# Minibinder mutations against a Psychrobacter DUF192 domain-containing protein

Target sequence: MTKTVLGDLNLYKANSFLSRLKGLLFTKELKTNSCILIIPCGSVHTIGMRYAIHILFLSKNNTILAIKNNLKPNRFCLGPRATYKVVELSAESEEIPLDVIGKKFSEDQL

Starting binder: MKRRYLKYLKEFLEKLENGEIDEKILAAMAFSGDNPAFERVREALGEVYGDEFVAEVEDLEGFKELLRSAIERAEEMIEEEEEEN

Folding the sequences together gives this model.
Amino acid sequence: MTKTVLGDLNLYKANSFLSRLKGLLFTKELKTNSCILIIPCGSVHTIGMRYAIHILFLSKNNTILAIKNNLKPNRFCLGPRATYKVVELSAESEEIPLDVIGKKFSEDQL
Amino acid sequence: MKRRYLKYLKEFLEKLENGEIDEKILAAMAFSGDNPAFERVREALGEVYGDEFVAEVEDLEGFKELLRSAIERAEEMIEEEEEEN
Repeated sequence: MTKTVLGDLNLYKANSFLSRLKGLLFTKELKTNSCILIIPCGSVHTIGMRYAIHILFLSKNNTILAIKNNLKPNRFCLGPRATYKVVELSAESEEIPLDVIGKKFSEDQL
Repeated sequence: MKRRYLKYLKEFLEKLENGEIDEKILAAMAFSGDNPAFERVREALGEVYGDEFVAEVEDLEGFKELLRSAIERAEEMIEEEEEEN
């Protein structure tokens, strides 16, 4: 559906309200071909989650600023200062290669 | 190092220590993406440790420790700058 530097992914867009409800919706894990995009967002938490996630921290222009693979449940993770968007994937996906840092996550407007 | 960033870190840490910001409130602030006080802390951490800095913490106490370390480093940076001038 969405073309990304990681391949084609089913991208589910979440605002801050849906992200606040995350603890109430933790009964389902994302499929390995799917991701959640959160805007605006500079940090993540996994409080109450039952699975680990991979995280991309993106600038406003979709530049990949940093990557956190395998963030365990019940953690906080603060992204780089310029982070404006966060992408979360299930840790059942392959780890995100670090050499994509500095590239655009997608050429599409997100 | 500008003193305003040190102030942001200290003020936020004080609220964590006196219970004004508990773990639930901290999670909500971090999650909103636009909380001014939390964003100032993120700016200050970037000034202390660099624009690419990423931090993982397990709980409220871990976040306090992160801020204490950043405050110590910021104070060192200010002292180093004053000695060079």

All structures and binding outcomes are computed predictions, untested by experiment.

## Helix 2, the paired strand and their surroundings

Round 1 combines A30G in binder helix 2 with D51Q in a loop, and is predicted to bind far worse than its parent, the starting design, which is retained. The variant cannot be placed reliably. Glutamine forfeits D51's salt bridge to target R81, and glycine may loosen the helix beside target S43; either could be responsible.

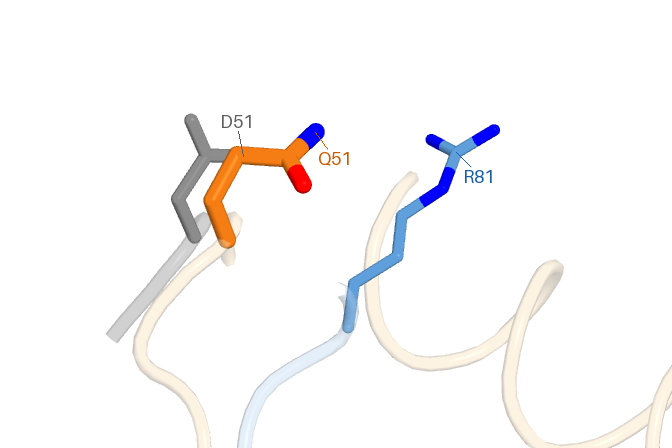
D51→Q beside target R81, with the old side chain gray, the new one orange and target residues blue. Here and below, any dashes link polar atoms that lie close in one sampled model; some don't hold up in repeat predictions, and the text doesn't count them.

In round 2, A27→M and A30→V, both in helix 2, are predicted to stabilize the complex. M27 keeps alanine's contacts with target H45 and F76 and adds I47. Where A30 only grazes target S43, V30 rests against S43, V44, H45 and F76. The larger nonpolar side chains probably fill this surface more completely, and the pair becomes the parent.

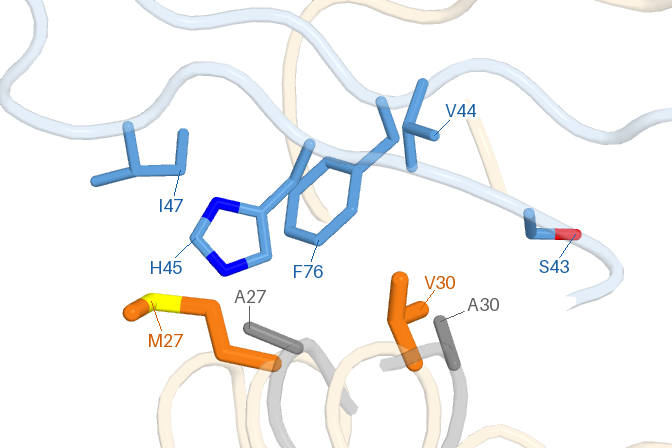
A27→M and A30→V with target S43, V44, H45, I47 and F76.

Round 3, E39→Q in helix 3, leaves the score about level. Glutamate has no persistent partner, whereas glutamine hydrogen-bonds to the backbone of target R81. The bond may merely replace one to water, and the parent stands.

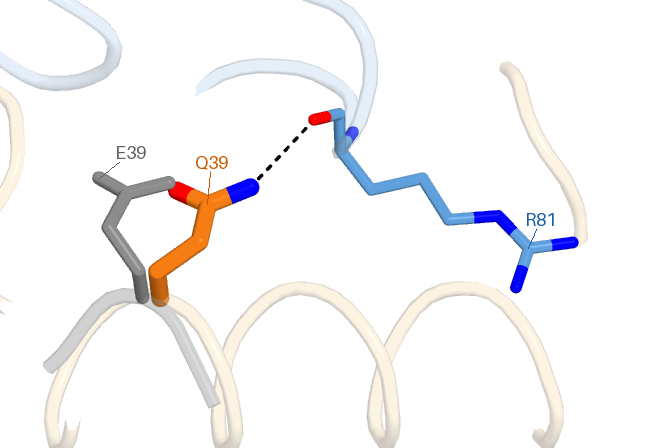
E39→Q near target R81.

Round 4 makes V57→I in the binder's strand and is inferior by the score, so valine stays. Isoleucine preserves backbone pairing and packing with target F76 and reaches L78. However, binder E23 and L26 lose target F76, and binder V30 loses target V44, suggesting that the extra bulk displaces helix 2.

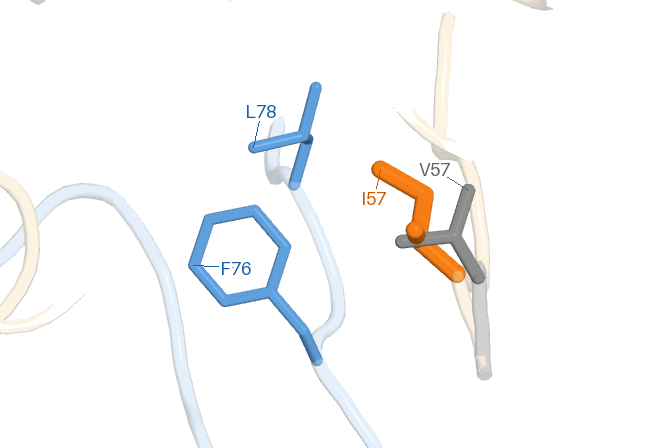
V57→I with target F76 and L78.

The loop mutation F53→L and the strand mutation E56→D, in round 5, are predicted to destabilize the complex greatly and are discarded. No dependable binding mode emerges. In the parent, F53 only skims target L78, G79 and P80, while E56 lies against target L71 and forms salt bridges with K68 and R75. Aspartate may be too short to reach both charges, although its effect is not isolated.

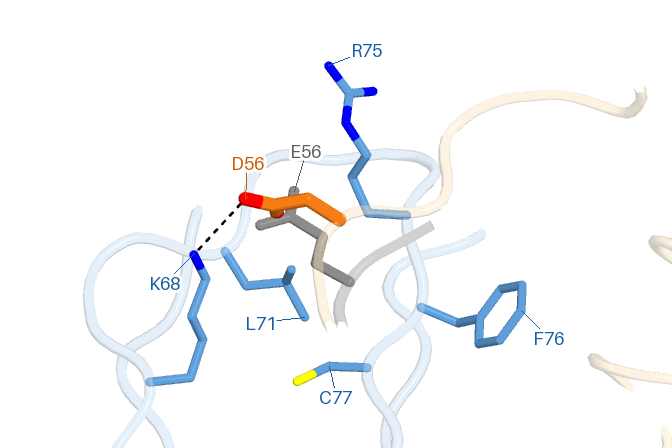
E56→D near target K68, L71 and R75.

Round 6 pairs G46→A in helix 3 with E52→D in the following loop and is predicted to bind worse, leaving the parent unchanged. Either acid at 52 only brushes target P80. Alanine presses against target R81, but helix 2 loses contacts with target F76 and S43, perhaps because the added methyl group shifts the binder.

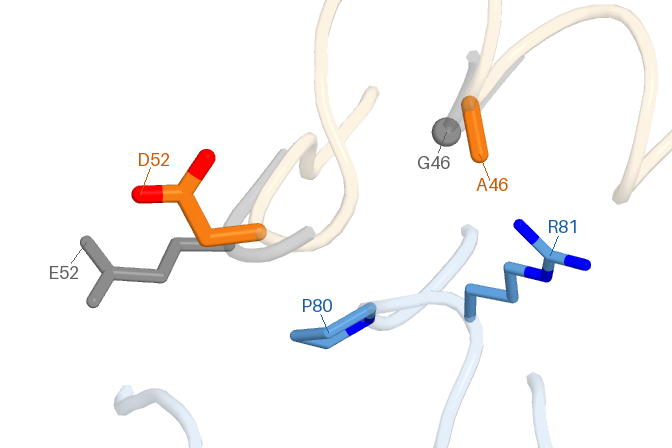
G46→A and E52→D beside target P80 and R81.

Round 7 introduces L26→E in helix 2, A55→L in the strand and E58→K just beyond it; the variant is inferior by the score and is dropped. L55 keeps its backbone bond to target L78 and adds side-chain contact. E26, however, gives up leucine's hold on target F76, and K58 replaces a salt bridge to target R75 with neighboring positive charges. Both losses plausibly contribute.

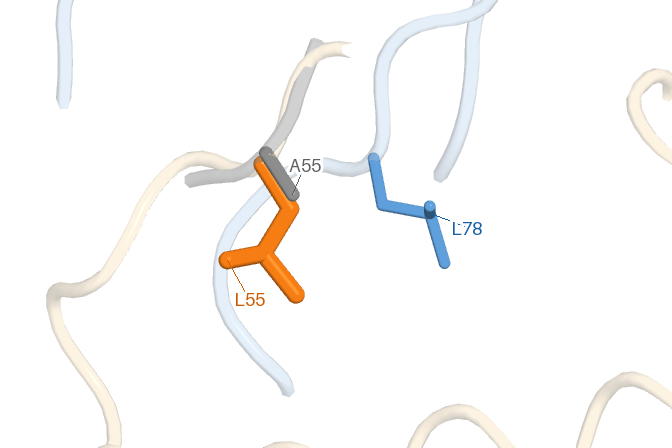
A55→L next to target L78.

## The helical faces toward target H45, L78 and R81

In round 8, F31→Q in helix 2 is predicted to bind far better and becomes the parent. Phenylalanine lies against target F17, R20 and L21. Glutamine retains the R20 contact and engages target H45 through packing and a hydrogen bond. An amide with a specific polar partner appears to suit this site better than an aromatic ring.

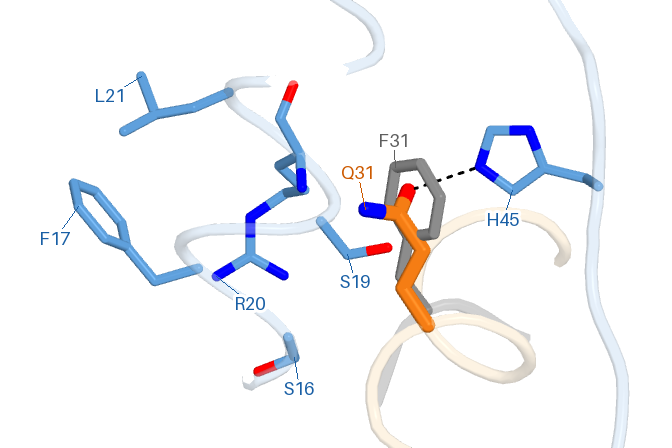
F31→Q among target F17, R20, L21 and H45.

Round 9 combines E23→Q in helix 2 with R42→I and E47→A in helix 3, with little change in predicted binding; none is kept. Position 23 still meets target F76. I42 contacts target L78 and R81 but lacks arginine's hydrogen bonds to the target backbone at G79 and P80, while A47 loses the R81 salt bridge. New hydrogen bonds between binder Q31 and target S19 may compensate.

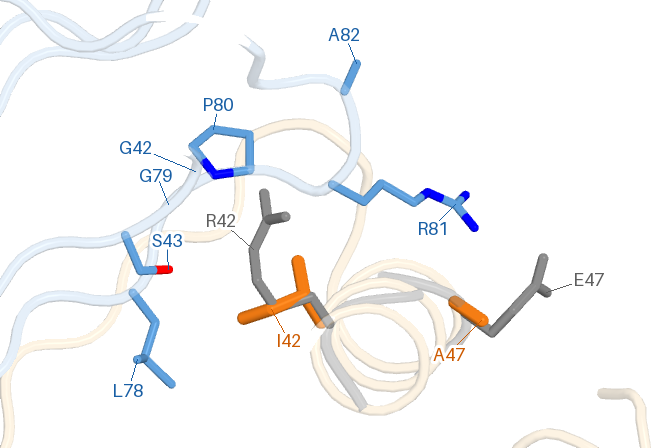
R42→I and E47→A with target L78, G79, P80 and R81.

Together, F38→I in helix 3, E52→N in a loop and L60→V in helix 4 make round 10 superior by the score, and all three enter the parent. Their own contacts do not explain this: I38 touches target S43 and L78 less than phenylalanine does, N52 remains peripheral, and position 60 has no lasting contact. The gain may come from new backbone hydrogen bonds, from binder V30 and G33 to target S43 and G42 respectively, and from binder D34 settling against target P40.

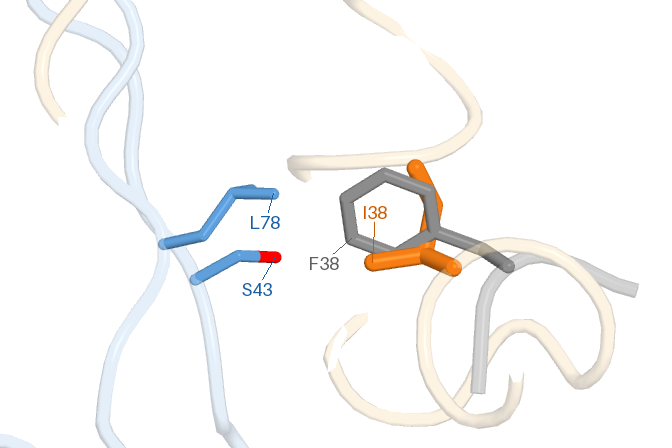
F38→I near target S43 and L78.

Round 11, F63→L in helix 4, scores about the same as the parent, which is retained. The smaller side chain largely withdraws from target L78, a loss possibly offset by a hydrogen bond from binder Y5 to target R81.

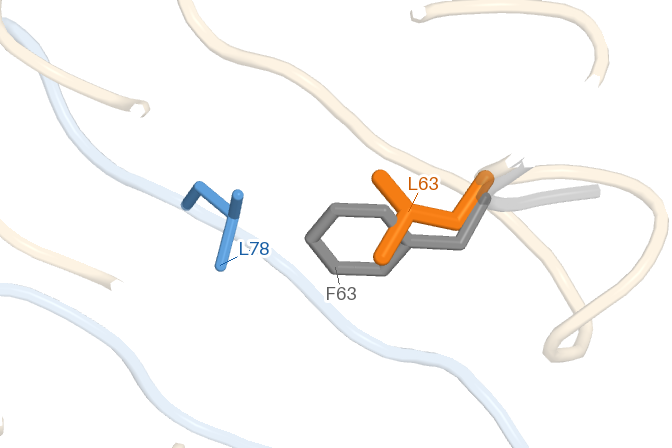
F63→L beside target L78.

With G46→R in helix 3, round 12 is predicted to destabilize the complex severely, and glycine stays. The variant has no trustworthy docked arrangement. Glycine sits at the edge of target R81, so arginine probably brings both crowding and charge repulsion. Crowding would also fit the earlier alanine variant.

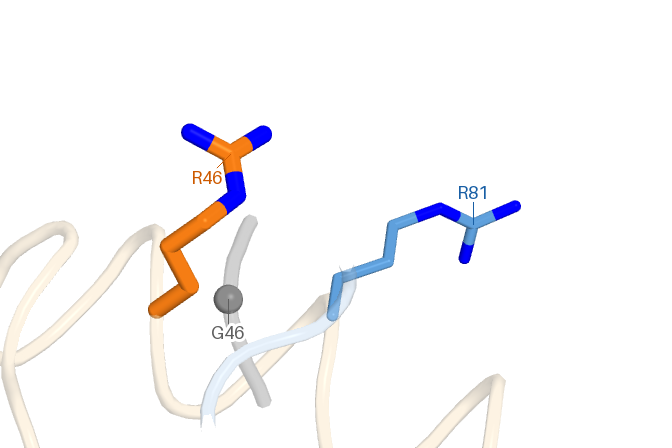
G46→R near target R81.

In round 13, V41→L in helix 3 makes no appreciable difference to the score and is not adopted. Leucine turns a glancing contact with target L78 into a full one, but binder F63 moves from target L78 to F76, so packing seems only to be redistributed.

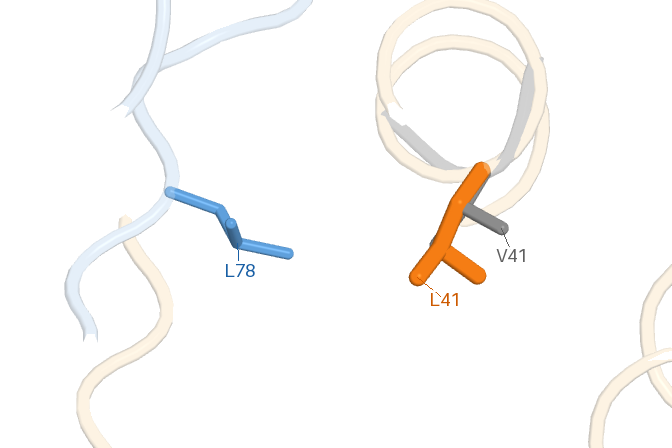
V41→L with target L78.

## Charged positions and the patch around target F76

Round 14 brings together L26→F in helix 2, E47→K in helix 3 and E56→L in the strand; it is far inferior by the score and is rejected. Its placement is uncertain. The mutations remove the acids that pair with target R81, K68 and R75, and enlarge a side chain facing target F76. Lost charge complementarity is a likely cause, though no single mutation can be blamed.

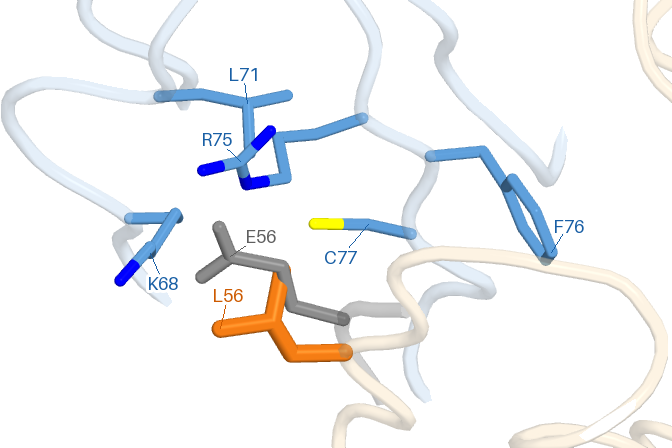
E56→L near target K68, L71 and R75.

Predicted binding is essentially unchanged by M27→Q in round 15, and methionine remains. Glutamine keeps this helix 2 position against target I47 and F76 but loses H45, suggesting that a similarly long side chain can do much of methionine's work.

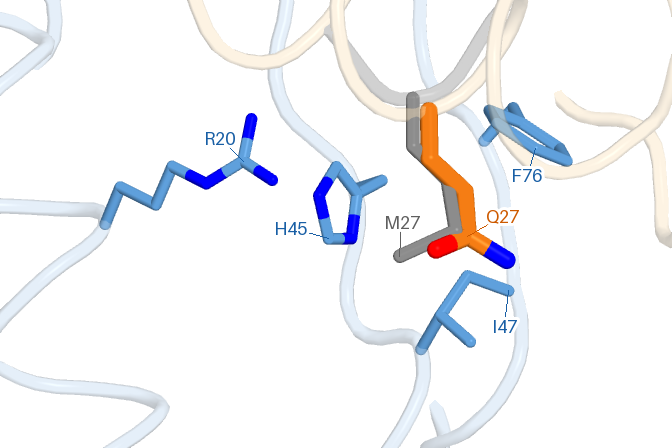
M27→Q with target H45, I47 and F76.

Round 16, E43→R in helix 3, is neutral by the score and is not carried forward. Both side chains make only marginal contact with target R81, which may explain why charge reversal is tolerated here.

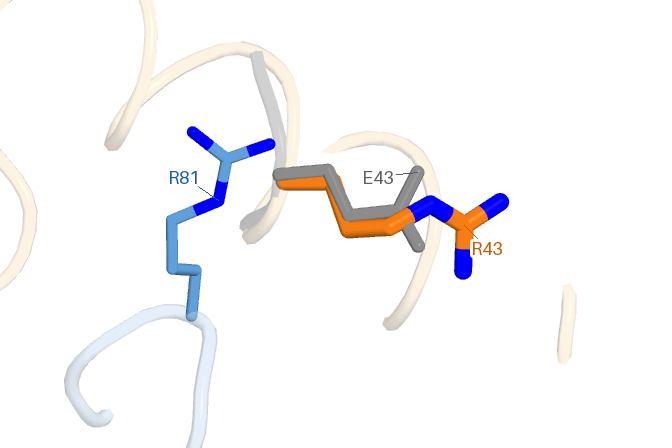
E43→R beside target R81.

In round 17, R42→W in helix 3 and E56→Q in the strand are predicted to bind far worse, so the parent stands. The complex cannot be modelled with confidence. Tryptophan may not fit where arginine contacts target G42 and L78 and bonds to the P80 backbone, while neutral glutamine cannot form salt bridges with target K68 and R75.

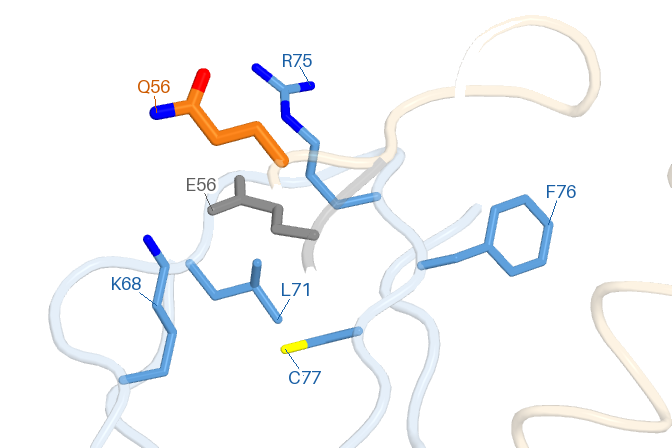
E56→Q, laid onto the parent's pose, with target K68, L71 and R75.

Round 18 combines K7→E in helix 1 with D34→I in a loop and roughly matches the parent by the score; neither is kept. Position 7 has no stable target contact in either form. I34 retains target P40 and adds C41, but binder G33 loses its backbone bond to target G42, possibly cancelling the gain.

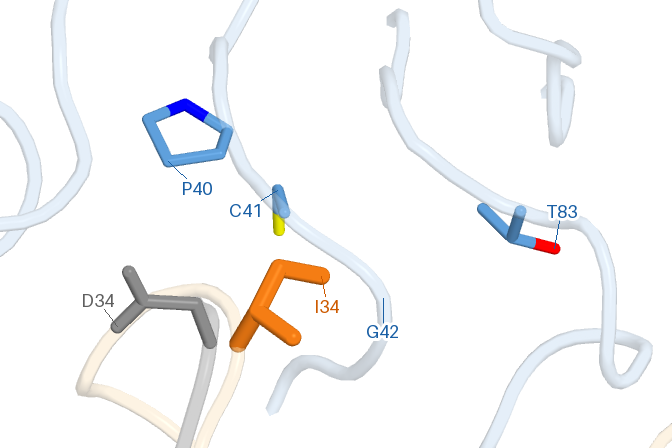
D34→I with target P40, C41 and G42.

## The whole interface

The best design is that of round 10, carrying A27→M, A30→V, F31→Q, F38→I, E52→N and L60→V. It is predicted to bind far better than the start, with a confidently modelled interface.

Final binder: MKRRYLKYLKEFLEKLENGEIDEKILMAMVQSGDNPAIERVREALGEVYGDNFVAEVEDVEGFKELLRSAIERAEEMIEEEEEEN

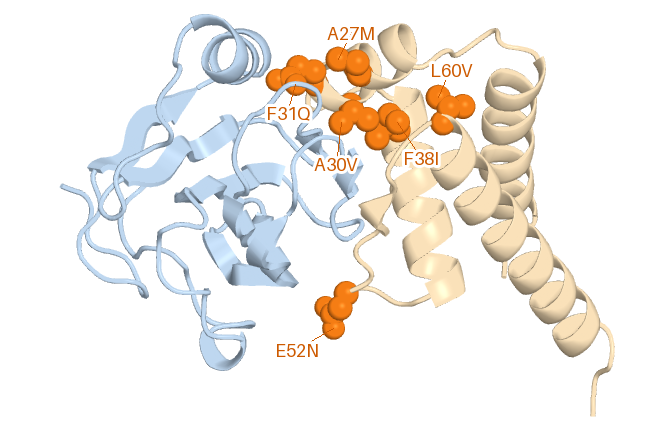
The final complex, with the target pale blue, the binder pale orange and side chains that differ from the start as orange spheres.

The predictions favor a binder whose strand pairs with the target backbone at L78 and F76 through binder A55 and V57. Alongside it, helix 2 covers target S43, V44, H45, I47 and F76 with nonpolar L26, M27 and V30, although glutamine is tolerated at 27. Glutamine at 31, hydrogen-bonded to target H45, gives the clearest gain from a single mutation.

They also favor acids facing the target's basic residues: binder E56 toward K68 and R75, binder E58 toward R75, and binder D51 toward R81. Every variant replacing E56 fares far worse, though these three acids are only ever changed alongside other mutations. Binder R42 and E47 contribute polar contacts but appear replaceable in at least one combination.

The changes to avoid, by these predictions, are added bulk at binder positions 46 and 57 and positive charge close against target R75 or R81. An extra local contact seems to offer little when it costs helix 2 its fit against the target.